# Mutations in a helical minibinder against a YwqK family antitoxin

The binder covers a surface made mostly of β-strands, where aromatic and aliphatic side chains lie among charged residues on the strands and flanking loops. This surface belongs to a toxin-antitoxin system YwqK family antitoxin from Bacteroidota, and the sequence used may be a single domain. All structures and binding outcomes here are computed, and none comes from an assay.

Target sequence: MNKIYLTSIFVLLLSLSALSQTIHEGTDGLYYDESNKLFSGLYSEKFENDKTKMEINIENGLKNGEAVYFYQDGAKKEIRTYKNGIKHGTWINWNEKGSKTAIANYSEDLKDGEWIIWDDNGTKRYTMMYSKGKKVGTWLMWDEKGNLVSEKQF

Starting binder, 90 residues: MYEDFKYDVLDKLSDIIMDEDMNIDQVRDLESLVIERISKNSDPKDLLFLLGAAKMIISMFYKVDPENSELYSFMEEEVEEREEEVKEKL

Computed backbone of the complex, before any changes:
Amino acid sequence: MNKIYLTSIFVLLLSLSALSQTIHEGTDGLYYDESNKLFSGLYSEKFENDKTKMEINIENGLKNGEAVYFYQDGAKKEIRTYKNGIKHGTWINWNEKGSKTAIANYSEDLKDGEWIIWDDNGTKRYTMMYSKGKKVGTWLMWDEKGNLVSEKQF
Amino acid sequence: MYEDFKYDVLDKLSDIIMDEDMNIDQVRDLESLVIERISKNSDPKDLLFLLGAAKMIISMFYKVDPENSELYSFMEEEVEEREEEVKEKL
Repeated sequence: MNKIYLTSIFVLLLSLSALSQTIHEGTDGLYYDESNKLFSGLYSEKFENDKTKMEINIENGLKNGEAVYFYQDGAKKEIRTYKNGIKHGTWINWNEKGSKTAIANYSEDLKDGEWIIWDDNGTKRYTMMYSKGKKVGTWLMWDEKGNLVSEKQF
Repeated sequence: MYEDFKYDVLDKLSDIIMDEDMNIDQVRDLESLVIERISKNSDPKDLLFLLGAAKMIISMFYKVDPENSELYSFMEEEVEEREEEVKEKL
């Protein structure tokens, strides 16, 4: 391979990486590169301490695949999944203690599947089931001590 | 019918918990609903549900409005005291 060609590609890749640092979300909610063209790739931001704040998969300006958000200490905060900008798949929240506080499922922007909510102390408080945005299945509630206190079938 | 109010509250709570752009106005709206239901309800089991939801709402306030954490700590204490009062009536 030609050394000049490799150097030019390396400079171009570094320039694209530098432009990637200026990738932005427009007022229309789409992601653009510095040339105002729709971006495809991994969008990321960092906290002031240089740790990753978020990593978002983008396809043609739209969130597509996983978006992962972090606390300043590097622990996971949220996972969001999208299909062509639309809520899809499993969504997860954690607290700063590393405990899950919510699991949610979406299909086509609608609630779909199991939904689980814990309190900040790690106690499961609610389980819900949805199909195409409608309440279905068995819904359960627990108190802060973990005792089952309600059950309803939809 | 009052039986459905708990599951409507859960439906709204689940929307806000997962909202990408959760803000204080959404949390205040949910709080207002829960407070209204508490003021109109005398059933101990329903009140314990509503007070549990209130504690989750307070957790949301800590996230969207951390500068007022002392207020939210006071609100937590009030909710817990009310929970104990309601449990004594079971």

Helix 1 of the binder makes most of the starting contacts, with support from the following loop and helices 3 and 4. Mutations always refer to the binder, and each mutant is built from and compared with the best design so far, initially the starting sequence.

## L10I + K63Y

L10I + K63Y leaves predicted affinity about the same and is not kept. In helix 1, I10 still packs against target Y126 and M141 but trades W139 for M128. In helix 3, where K63 had no stable partner, Y63 rests on target K77 and hydrogen-bonds to E78, without evident net benefit.

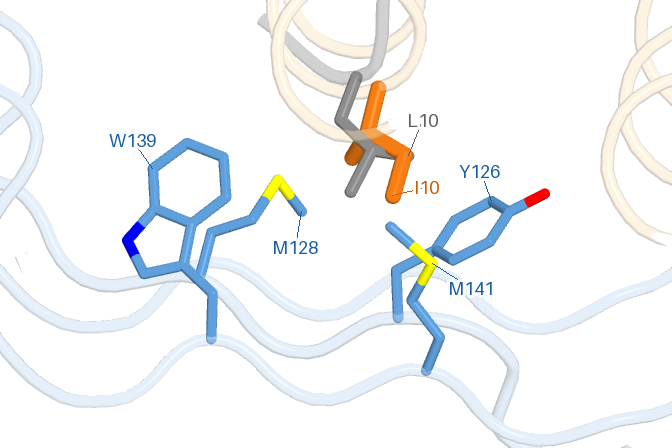
L10I beside target Y126, M128, W139 and M141, with the old side chain gray, the new one orange and target residues blue. In every panel, a dashed line is a polar contact in that particular model; the discussion ignores those that don't recur across predictions.

## Y7Q + E20A

The Y7Q + E20A mutant is predicted to bind far more weakly. Y7 in helix 1 lies against target K135, W139, M141, K152 and F154 and hydrogen-bonds to S150. Glutamine loses M141, K152 and S150, plausibly because it lacks the ring's breadth and reach. In the loop, A20 gives up the glutamate's salt bridge to target K63 and its contacts with Y82 and W91. Either loss could matter.

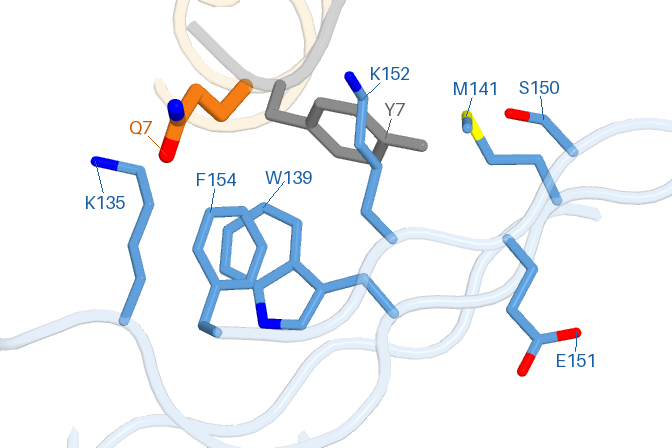
Y7Q among target K135, W139, M141, S150, K152 and F154.

## L10A + E20F + A53P + E83L

L10A + E20F + A53P + E83L is predicted to impair binding severely. The small A10 reaches target Y126 but no longer W139 or M141, and F20 finds no lasting partner. P53 only grazes target Y126, and proline may distort helix 3, whose F49 and M56 lose some packing. L83 removes a negative charge near target E144, but any benefit is outweighed.

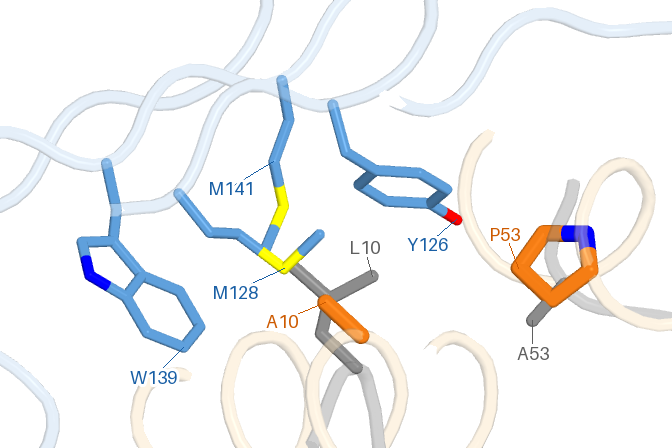
L10A and A53P with target Y126, M128, W139 and M141.

## Y7M + L10F + D11E + S14K

With Y7M + L10F + D11E + S14K, predicted affinity decreases sharply. No reliable pose emerges, so the new contacts are unknown. The mutations remove the Y7 ring, enlarge L10, lengthen the aspartate that binds target K111 and Y130, and put lysine where serine hydrogen-bonded to K111. Crowding and charge repulsion are both possible causes.

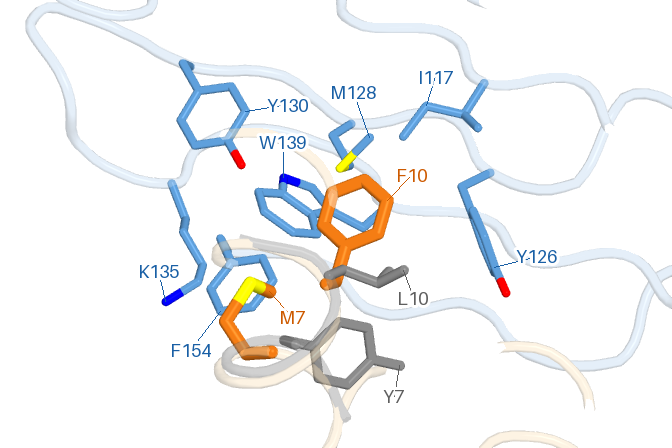
Y7M and L10F overlaid on the earlier pose, near target Y126, M128, W139 and F154.

## K6R + Y7N + M18K + E20Y

The K6R + Y7N + M18K + E20Y mutant is expected to be a much weaker binder. Its placement on the target is uncertain. K6 made little contact, but Y7 and E20 were well engaged, and M18 packed against target W91, N93, A104 and W115. A charged lysine probably suits that largely nonpolar patch poorly, although its effect cannot be separated from the others.

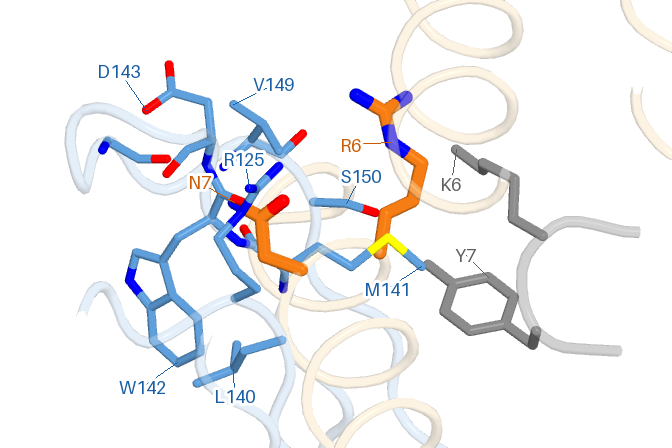
Y7N and K6R overlaid on the earlier pose, near target M141, V149 and S150.

## D11E + F49W

D11E + F49W is predicted to bind about as well as the starting design, which is retained. The longer E11 keeps the hydrogen bond to target Y130 and moves its salt bridge from K111 to K135. In helix 3, W49 keeps the phenylalanine's contact with target M141 but loses Y126. An acid at position 11 can apparently use either lysine.

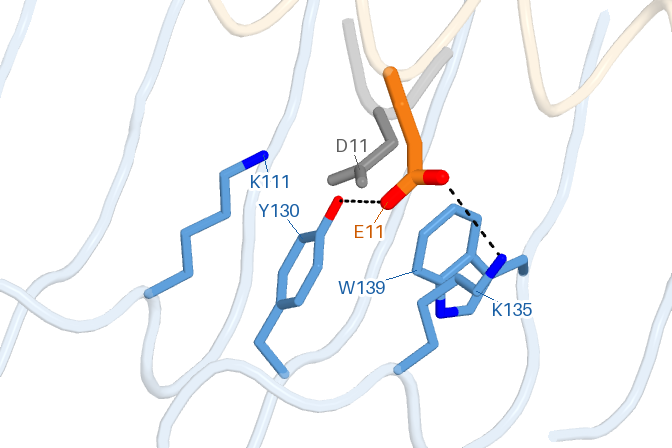
D11E with target K111, Y130, K135 and W139.

## D15Y + M18Q + K55W + M56V

D15Y + M18Q + K55W + M56V is predicted to bind much worse. The model offers no trustworthy pose, leaving only the old contacts as a guide. Y15 cannot form the aspartate's salt bridge to target K111, and Q18 makes a packing residue polar. V56 shortens a side chain that lay on target I117, D119, R125 and Y126, while W55 replaces a positive charge near R125 with considerable bulk.

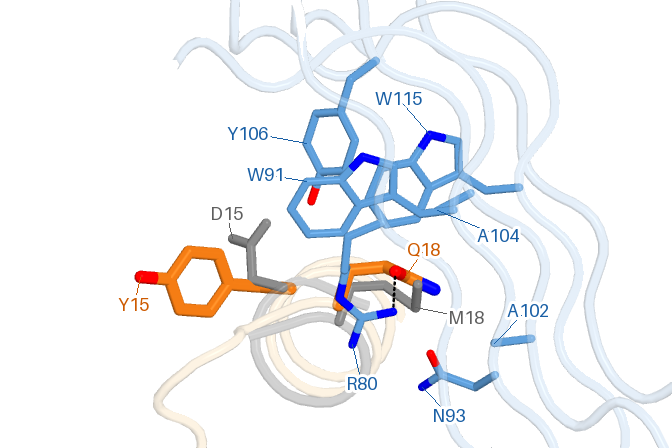
M18Q and D15Y with target W91, N93, A104, Y106 and W115.

## L10I + E83Q

L10I + E83Q is predicted to improve binding and becomes the best design so far. I10 adds target M128 to the leucine's contacts with Y126, W139 and M141. In helix 4, neutral Q83 removes a like charge beside target E144, which now pairs with binder K55 instead of K87. Since L10I brought no gain alongside K63Y, relief of repulsion is a plausible explanation, but neither mutation is tested alone.

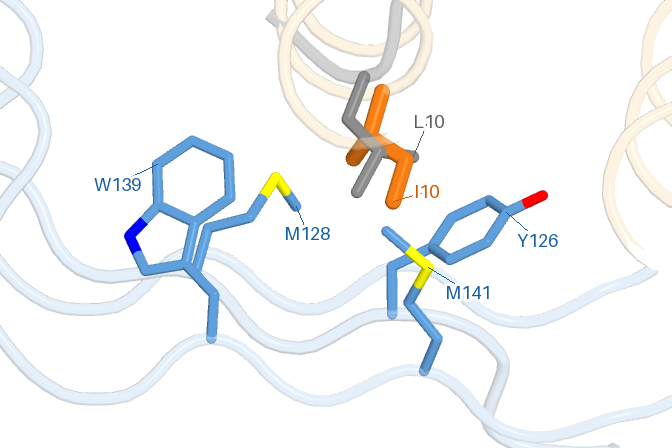
L10I against target Y126, M128, W139 and M141.

## S14A + I17Q

Predicted binding is essentially unchanged by S14A + I17Q, and neither is adopted. A14 loses the serine's hydrogen bond to target K111 but still packs on W115 and M128. Q17, also in helix 1, preserves the isoleucine's contacts with target N93 and I117, and adds packing on A102 and a hydrogen bond to the T101 backbone. These gains and losses may offset each other or simply be small.

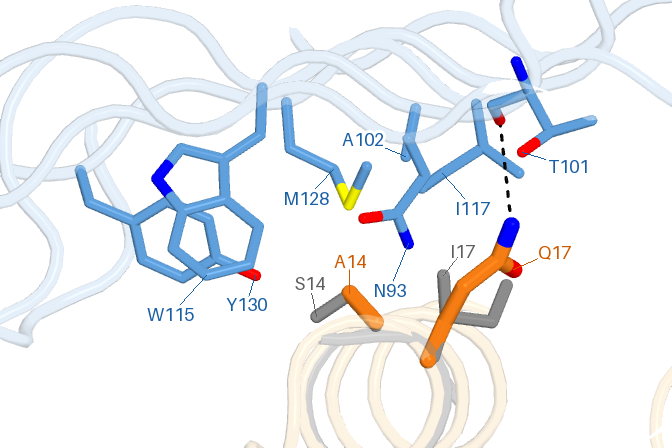
I17Q and S14A with target N93, T101, A102, W115, I117 and M128.

## L13A + E20V + G52A + K55R

The L13A + E20V + G52A + K55R mutant has a similar predicted affinity and is set aside. A13 loses most of the leucine's packing on target Y126, and V20 exchanges Y82 and W91 for R80. A52 gains a backbone hydrogen bond to target R125 and contact with D143, while R55 preserves the salt bridge to E144. E20 thus seems replaceable, which casts more suspicion on Y7Q in the Y7Q + E20A mutant.

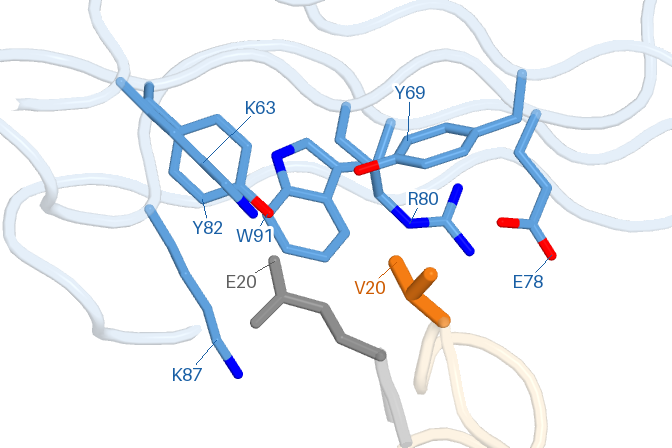
E20V near target R80, Y82 and W91.

## Y7R + D11E + E20L + S59N

Y7R + D11E + E20L + S59N causes a large decrease in predicted affinity. No dependable pose is available to explain it. S59 was only marginally in contact with target D120, and both D11E and a nonpolar residue at position 20 were tolerated in other combinations. Y7R is therefore the likeliest cause, replacing an aromatic ring with a positive charge near target K152.

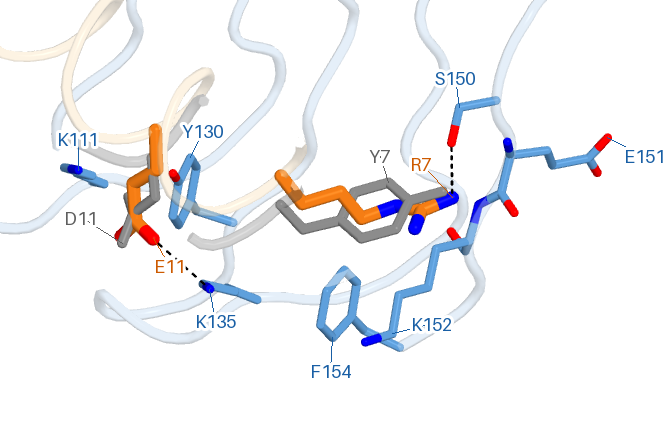
Y7R and D11E overlaid on the earlier pose, near target K111, Y130, K135, K152 and F154.

## E3H + S14A

E3H + S14A makes no appreciable difference to predicted binding and is not carried forward. Neither residue at position 3 engages the target consistently. A14 again packs on target W115 and M128 without bonding to K111, suggesting that the serine hydroxyl is dispensable.

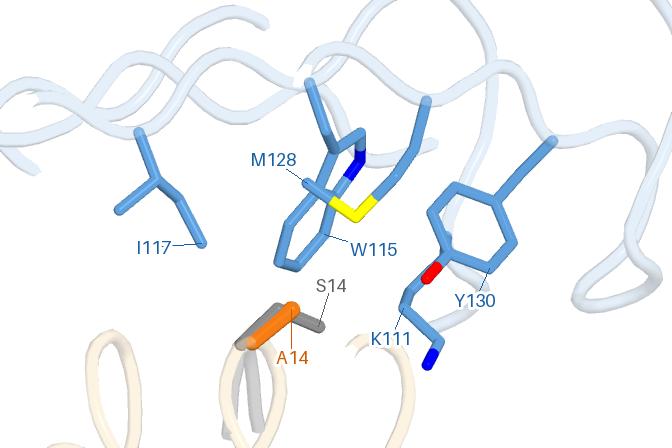
S14A with target K111, W115, M128 and Y130.

## K6R + L13I

The K6R + L13I mutant is predicted to bind more weakly. R6 packs on target M141 and hydrogen-bonds to S150, both of which lysine only brushed. I13 loses the leucine's firm contact with target Y126, but so did alanine in a mutant that held its predicted affinity. The contacts do not readily explain this decrease.

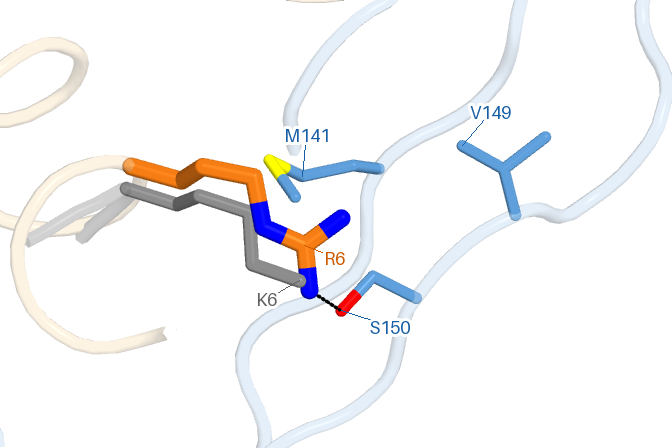
K6R beside target M141, V149 and S150.

## L33K + A53V + M56I + K63Y

L33K + A53V + M56I + K63Y is predicted to bind more tightly and becomes the best design so far. M56 had been left packing only on target D119, whereas I56 also covers I117, R125 and Y126. Y63 replaces a lysine that scarcely met target D120, packing on K77 and E78 and hydrogen-bonding to E78. Position 33 in helix 2 stays off the interface, and position 53 still just grazes target Y126.

Binder Y7 also gains hydrogen bonds to the backbone of target E151 and K152. Better packing along helix 3 may underlie the improvement, though no mutation is isolated and K63Y gave no gain in its earlier pairing.

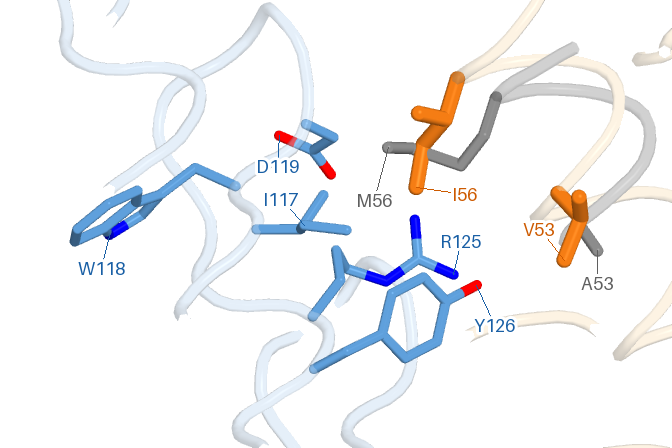
M56I and A53V with target I117, D119, R125 and Y126.

## K6G + Y7M + D15P + K55H

K6G + Y7M + D15P + K55H is expected to be a far weaker binder. Its pose is unresolved. K6 had packed on target M141, Y7 had supplied packing and hydrogen bonds, and D15 and K55 had formed salt bridges to target K111 and E144. Besides putting these contacts at risk, glycine and proline may destabilize helix 1.

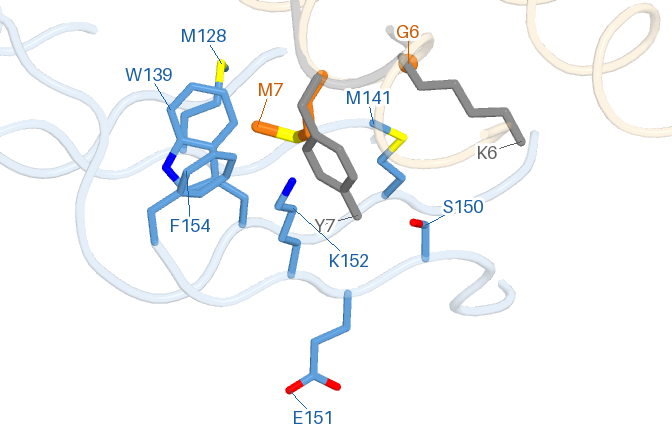
Y7M and K6G overlaid on the earlier pose, near target W139, M141, S150, K152 and F154.

## What the target favors

The best design overall carries L10I, L33K, A53V, M56I, K63Y and E83Q. It is predicted to bind better than the start, with a confidently modelled interface.

Final binder: MYEDFKYDVIDKLSDIIMDEDMNIDQVRDLESKVIERISKNSDPKDLLFLLGVAKIIISMFYYVDPENSELYSFMEEEVEERQEEVKEKL

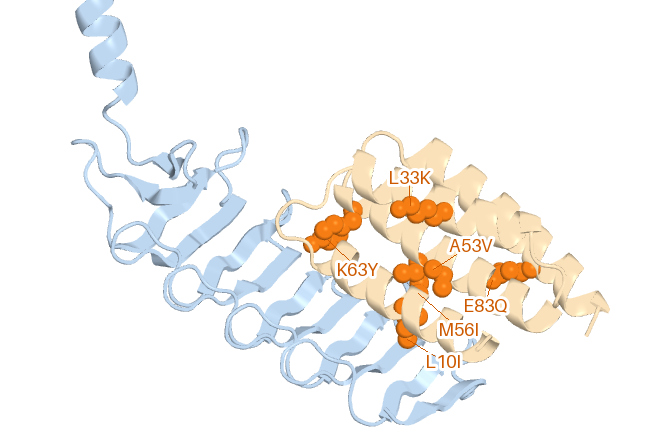
The final complex, with the target pale blue, the binder pale orange and side chains that differ from the start as orange spheres.

The predictions favor a nonpolar core along helix 1. Tyrosine at position 7 packs on target W139, M141, K152 and F154 while hydrogen-bonding to S150. A medium-sized aliphatic residue at 10 covers target Y126, M128, W139 and M141, and methionine at 18 lies on W91 and W115. Position 14 accommodates a small residue, either serine or alanine.

Around this core, the favored design places acids at 4, 8, 11 and 15 opposite target K152, K135 and K111. Near target E144, it has a positive residue at 55 and neutral glutamine at 83. Isoleucine at 56 and tyrosine at 63 extend the packing of helix 3, while positions 17 and 20 allow some variation.

The predictions argue against replacing Y7, making position 18 polar, shrinking position 10 to alanine or putting proline in the contacting helices. Each accompanies a large predicted loss, though always together with other mutations.